# Reading an antibody interface against an ArsR family regulator

The starting design is an antibody Fv set against a largely helical patch of a DNA-binding transcriptional regulator of the ArsR family, from Thermomonosporaceae. HC and LC mark the antibody's heavy and light chains, numbered sequentially along each chain shown.

Target: MPDQATGGPREAAQLGCGAAVEPPSEKLREFLKGLASEQRQQMLELFAGGVELTVGTVAERLGIGQSNASQQLALLRRGGLLTSRKDGKQVRYRVDTLAVERSLTELQNYLRTCCPPSDTGDG

Starting design: VH: QVQLQQPGAELVKPGASVRLSCKASGYGALLYVIYWVRQRPGQGLQSIGGIFLLMGITNFNERFKTKATLTVDKSSSIAYLQLNSLTSEDSAVYYCTRSEETPRGPGIAYWGQGTLVTVSA VL: DIQMTQTTSSLSASLGDRVTISCRASQDISGYLNWYQQKPDGTVKLLIYYADDLASGVSSRFSGSGSGTDYSLTIKNLEQEDIATYFCQQSYSGIKTFGGGTKLEIK

Modelled complex:
Amino acid sequence: MPDQATGGPREAAQLGCGAAVEPPSEKLREFLKGLASEQRQQMLELFAGGVELTVGTVAERLGIGQSNASQQLALLRRGGLLTSRKDGKQVRYRVDTLAVERSLTELQNYLRTCCPPSDTGDG
Amino acid sequence: QVQLQQPGAELVKPGASVRLSCKASGYGALLYVIYWVRQRPGQGLQSIGGIFLLMGITNFNERFKTKATLTVDKSSSIAYLQLNSLTSEDSAVYYCTRSEETPRGPGIAYWGQGTLVTVSA
Amino acid sequence: DIQMTQTTSSLSASLGDRVTISCRASQDISGYLNWYQQKPDGTVKLLIYYADDLASGVSSRFSGSGSGTDYSLTIKNLEQEDIATYFCQQSYSGIKTFGGGTKLEIK
Repeated sequence: MPDQATGGPREAAQLGCGAAVEPPSEKLREFLKGLASEQRQQMLELFAGGVELTVGTVAERLGIGQSNASQQLALLRRGGLLTSRKDGKQVRYRVDTLAVERSLTELQNYLRTCCPPSDTGDG
Repeated sequence: QVQLQQPGAELVKPGASVRLSCKASGYGALLYVIYWVRQRPGQGLQSIGGIFLLMGITNFNERFKTKATLTVDKSSSIAYLQLNSLTSEDSAVYYCTRSEETPRGPGIAYWGQGTLVTVSA
Repeated sequence: DIQMTQTTSSLSASLGDRVTISCRASQDISGYLNWYQQKPDGTVKLLIYYADDLASGVSSRFSGSGSGTDYSLTIKNLEQEDIATYFCQQSYSGIKTFGGGTKLEIK
């Protein structure tokens, strides 16, 4: 009878958040980068109610330069928080509601996998 | 129809403060930035700063950062410019202005009539 | 702050003439430059925005040009009503600044 009792595989202790968790997708990372600025959070507030704004209007309302506004809006677009369209010689931005919803769902799933809710349910 | 209503004149003493008003007409007035511009006698236009009425966001020309304060009464759509520690060099006409959206960006298209501030002992 | 320089402070010309008013920025402002007309009574009117776009209701006798740091306003077929002071203004930065003005007189 073969005996494998003493060298058998050890059960790995399952640690909390961080163990066996897949890293966030590139889209989720860009979403988080887009939100990681007080200036960009304030900029997003300008789009409340689903309005569509040009770079010039955003720059004017925030009291910032055109180049700065353009760069910050591009970061929000890269993060999936805004989408844009050409309108003649201007670019107009608005919230990308579907992309935001997908990113929020992915973030929630990531955190639940990492740090599941405390649950004493008996199966 | 855009109108920016300003009082005609203010007479103040050196060292005092004054608060100038600018009433923006119309329902959507809070969605605009009000810029303040002064013009001393015989001189050119000097930008003071601006305020986005809806959110109270301000920016100032460096020269005016300690001289001026910008506020808004959102319920009445009145922008205020307060000028502190007045000297005779502050005697000027003070305009409130507003941008108009154009196909390639905003430009200052609407000017109030101006308030003449006279600083005299 | 971005400094705007109008080297010519006053200019005399005859009715029907073509004049050009120059404006220089202390840094590249990428075409974010406006032109204003201030009449002798103090009223101010936007003429040109974004270097070369004519504002609503402004005569095609006015035109703007330039890029980078150097800009100009051209008025052709001068009329008596063109007596005014002309200001450039940059809208590139969050802090707007005006040039010193160029006063135009008709001989």

HC Tyr35 and Ser99 hydrogen-bond to target Glu60, while HC Val33 lies against target Glu60 and Arg61. In CDR-H2, HC Phe52, Met55 and Ile57 cover a surface that includes target Leu46 and Leu62. CDR-H3 reaches target Lys89 and Gln90, and LC Tyr32 and Tyr92 meet target Gln66.

All structures and effects here are computed, coming from comparisons of predicted interfaces rather than from measurement. Each trial is judged against the parent sequence, the best design up to that point.

## Trial 1: HC Y35N + LC S93Q

The calculation has no real preference between HC Y35N + LC S93Q and the parent sequence. HC Tyr35 rests against target Glu60 and hydrogen-bonds to it, whereas the shorter Asn hardly reaches it. LC position 93 only grazes target Ile64 and Gly65 as either Ser or Gln. The Tyr35 bond may be dispensable, although the second change could mask a cost. Neither change is kept.

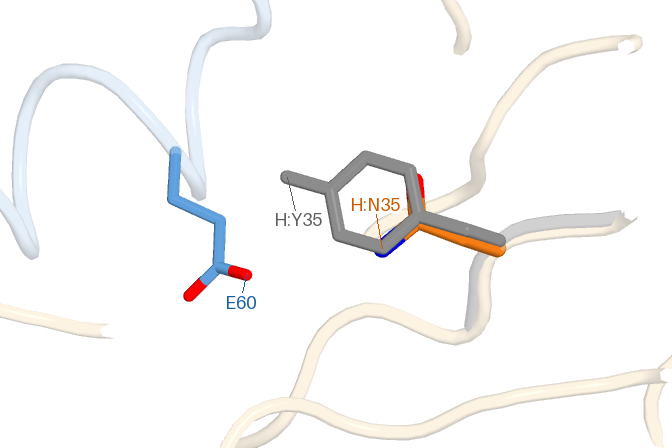
HC Y35N beside target Glu60, with the old side chain in gray, the new one in orange and the target in blue. These views use one predicted model apiece and draw its polar contacts as dashes; a bond that most other predictions lack is treated as absent in the text.

## Trial 2: HC P103I + LC G94T

HC P103I + LC G94T is strongly disfavored by the calculation. In the parent sequence, the backbone of HC Pro103 bonds to target Gln90, and LC Gly94 skims target Gly63, Ile64 and Gly65. The variant cannot be placed reliably, so its contacts are unknown. Both proline and glycine shape loops, and replacing either could disturb the fit. The pair is dropped.

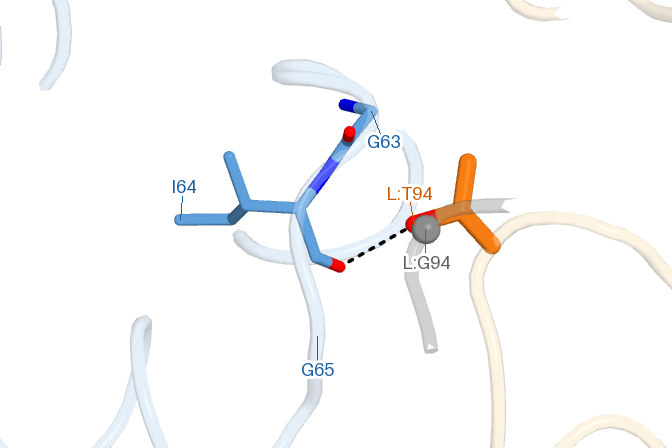
LC G94T near target Gly63, Ile64 and Gly65.

## Trial 3: HC G56E + LC S91Q

The calculation favors HC G56E + LC S91Q. LC Ser91 has only a marginal contact with target Gln66, but Gln91 makes a backbone hydrogen bond to it. HC position 56 has no consistent partner before or after, and HC Thr102 loses its backbone bond to target Gln90. The new bond is a plausible source of the gain, though neither change is tested alone. Both enter the parent sequence.

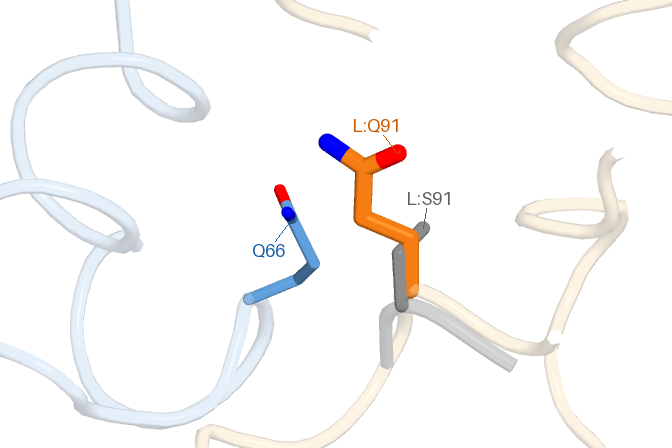
LC S91Q next to target Gln66.

## Trial 4: HC S99E + E101R

With HC S99E + E101R, the design is heavily disfavored. The parent sequence uses HC Ser99 to hydrogen-bond to target Glu60, and HC Glu101 to bond to target Thr57. No dependable pose emerges for the variant. Glu99 would probably bring a negative charge up to Glu60, and Arg101 replaces a hydrogen-bond acceptor with a long, positive donor. Either could be responsible, and both are discarded.

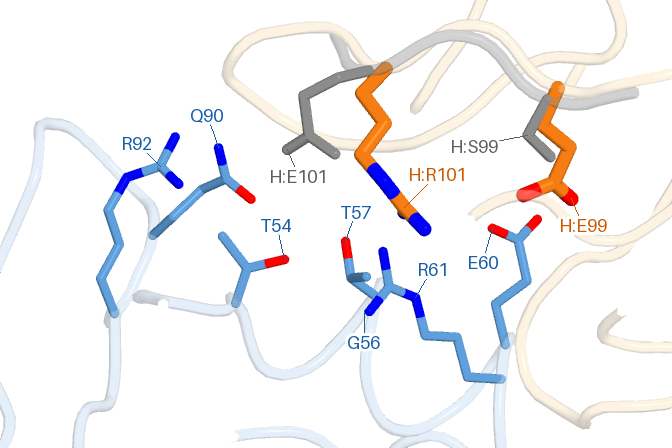
HC S99E + E101R laid onto the parent sequence's pose, with target residues including Thr57, Glu60 and Arg61.

## Trial 5: HC G107V

HC G107V is favored by the calculation. This CDR-H3 position makes no lasting contact with the target as Gly or Val, so contacts do not explain the gain. Valine allows fewer backbone conformations than glycine and may steady the loop. The change is carried forward.

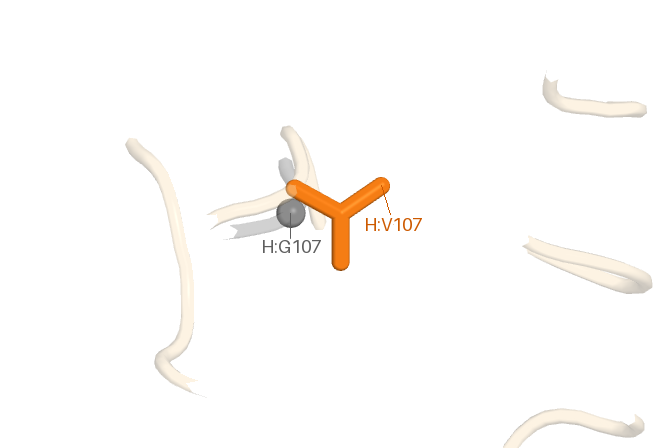
HC G107V, with no target residue close enough to be drawn.

## Trial 6: HC L31Y

HC L31Y leaves the calculated result about where it was. Leu and Tyr make the same backbone hydrogen bond to target Arg61, and the aromatic ring appears to add nothing at this CDR-H1 position. Leu stays in the parent sequence.

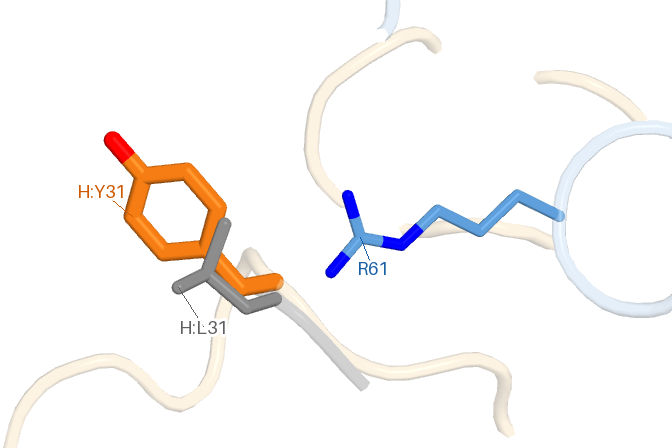
HC L31Y beside target Arg61.

## Trial 7: HC V33P

The calculation disfavors HC V33P by a wide margin. Val33 lies against both target Glu60 and Arg61, while Pro keeps only Glu60. CDR-H2 also shifts: HC Phe52 leaves target Leu46 for Glu60 and Gly63, and HC Met55 trades target Glu45 for Gln42, which HC Ile57 no longer touches. Proline's ring restricts the backbone and removes its NH, which may upset the seating of neighboring loops. Val is retained.

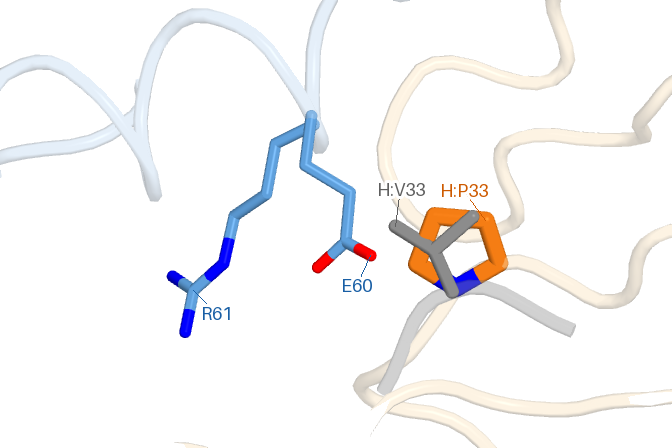
HC V33P against target Glu60 and Arg61.

## Trial 8: HC P103F

HC P103F is neither favored nor disfavored. Phe preserves the backbone bond to target Gln90 and leans on target Lys89, while HC Arg104 loses its own contact with that lysine. One contact seems simply to replace another, and the change is not kept. Proline is evidently not essential here, which casts some suspicion on LC G94T in trial 2, although Ile need not behave like Phe.

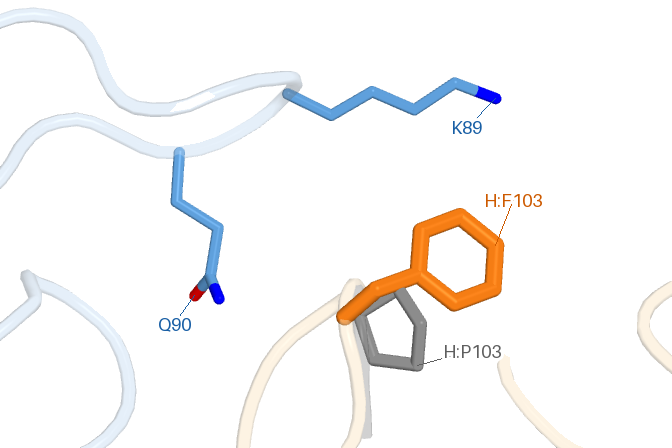
HC P103F near target Lys89 and Gln90.

## Trial 9: LC Y92W

For LC Y92W, the calculation is essentially indifferent. The bond between this residue's backbone and that of target Gln66 survives, and the larger ring adds contact with target Gln66 and Ser67. However, HC Glu101 now lies near the like charge of target Glu60, and HC Arg104 no longer rests on target Lys89. These effects may cancel. Tyr remains.

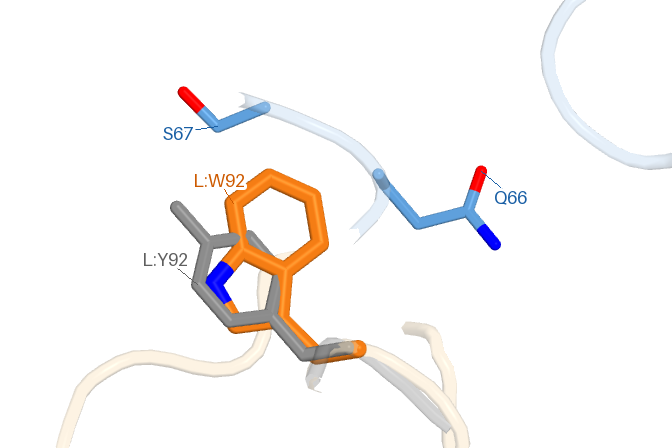
LC Y92W alongside target Gln66 and Ser67.

## Trial 10: HC S99R

HC S99R is sharply disfavored. Ser99 hydrogen-bonds to target Glu60. Arg forms a salt bridge with that residue, but also brings its positive charge close to target Arg61, and HC Asn59 loses a hydrogen bond to the backbone of target Gly63.

With opposite charges side by side on the target, a long charged residue can attract one and repel the other. Bulk may matter too, and a preference for a small, neutral side chain would also fit trial 4. Ser is kept.

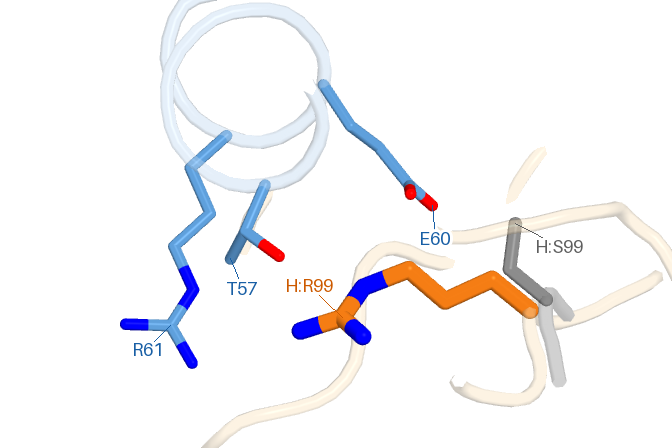
HC S99R among target Thr57, Glu60 and Arg61.

## Trial 11: LC Y32K

The calculation disfavors LC Y32K. Lys still touches target Gln66, as Tyr does, but LC Gln91 loses its backbone bond to that residue. A flexible, charged chain probably supports the glutamine less well than a flat ring does. The change is rejected.

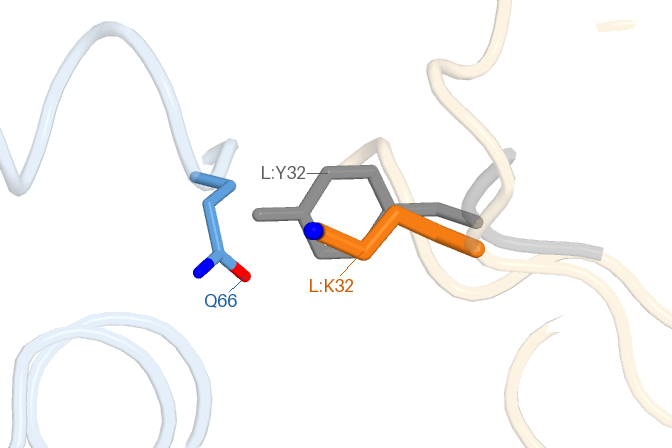
LC Y32K at target Gln66.

## Trial 12: LC Y32F

LC Y32F comes out roughly level with the parent sequence. Phe maintains the contact with target Gln66, and LC Tyr92 now settles against that residue as well. Together with the Lys result, this suggests that the ring matters more than the hydroxyl. The parent sequence keeps Tyr.

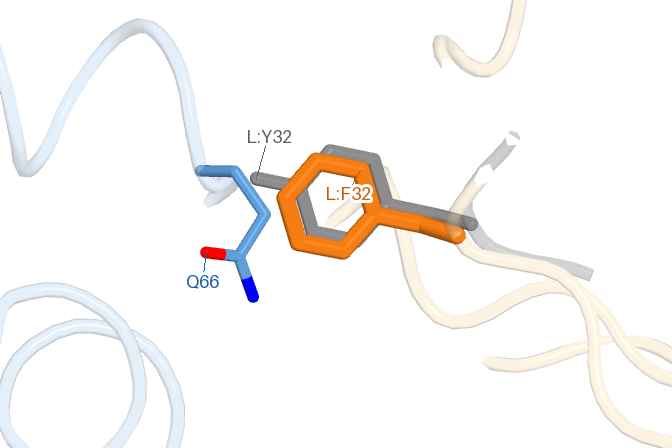
LC Y32F at target Gln66.

## Trial 13: HC R104N + G105N

HC R104N + G105N makes little difference to the calculation. Arg104 lies against target Lys89 despite their like charges, whereas Asn104 makes a backbone bond to target Gln90. Gly105 only brushes Gln90, and Asn105 hydrogen-bonds to target Gln66. Meanwhile, HC Asn59 loses its bond to target Gly63, and LC Gln91 its bond to Gln66. Gains and losses appear to balance, and neither change is adopted.

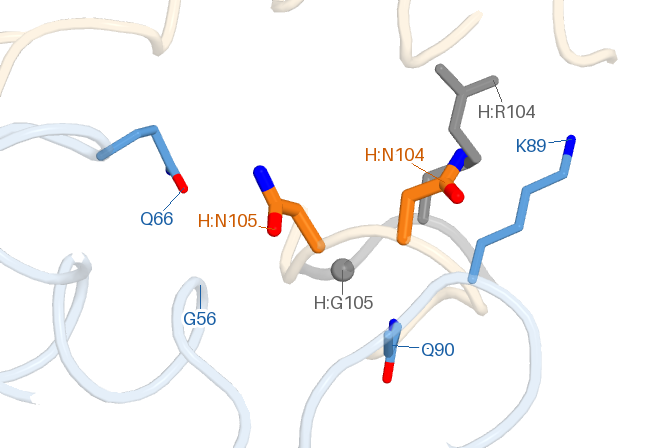
HC R104N + G105N with target Gly56, Gln66, Lys89 and Gln90.

## Trial 14: HC L31D

HC L31D is favored by the calculation. The backbone bond to target Arg61 persists, and LC Tyr92 gains contact with target Gln66. Since Leu, Tyr and Asp all make that bond, it cannot explain the gain. A negative charge near Arg61 may help, although no salt bridge appears in the model. Asp joins the parent sequence.

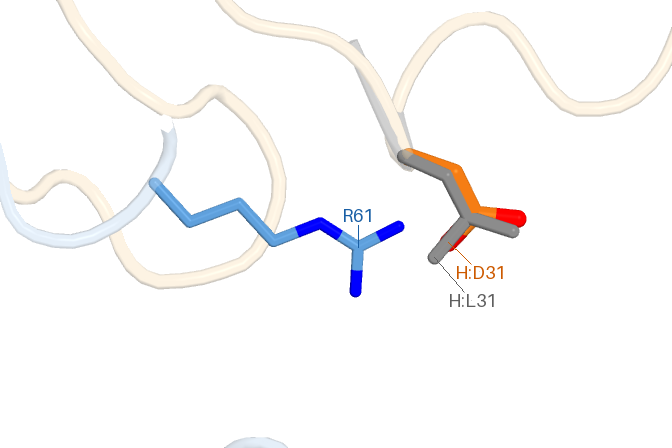
HC L31D beside target Arg61.

## The resulting design

The best design overall combines HC L31D + G56E + G107V with LC S91Q. The calculation strongly favors it over the start and places its interface with confidence.

Final design: VH: QVQLQQPGAELVKPGASVRLSCKASGYGALDYVIYWVRQRPGQGLQSIGGIFLLMEITNFNERFKTKATLTVDKSSSIAYLQLNSLTSEDSAVYYCTRSEETPRGPVIAYWGQGTLVTVSA VL: DIQMTQTTSSLSASLGDRVTISCRASQDISGYLNWYQQKPDGTVKLLIYYADDLASGVSSRFSGSGSGTDYSLTIKNLEQEDIATYFCQQQYSGIKTFGGGTKLEIK

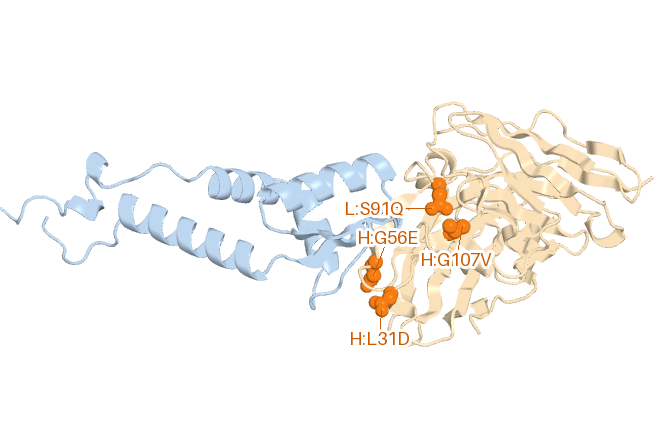
The whole final complex, with the target in pale blue, the binder in pale orange and the side chains that differ from the start as orange spheres.

## What this target wants from a binder

The predicted interface centers on target Glu60 and Arg61. Here the predictions favor Val at HC 33, a small polar residue at HC 99 and an acidic one at HC 31. HC Tyr35 and Glu101 add bonds to target Glu60 and Thr57, and hydrophobic CDR-H2 residues cover target Leu46 and Leu62, though none of these is tested alone.

At target Gln66, the predictions favor an aromatic ring at LC 32 and accept Tyr or Trp at LC 92. LC Gln91, which arrives together with HC Glu56, adds a backbone bond. CDR-H3 holds target Gln90 through its backbone, tolerates several side chains at HC 103 to 105, and does better with Val than Gly at HC 107.

The predictions argue against Pro at HC 33, Arg at HC 99 and Lys at LC 32, and against the pairs HC S99E + E101R and HC P103I + LC G94T. Larger rings at HC 31, HC 103 and LC 92 bring no predicted benefit, even where they add contacts.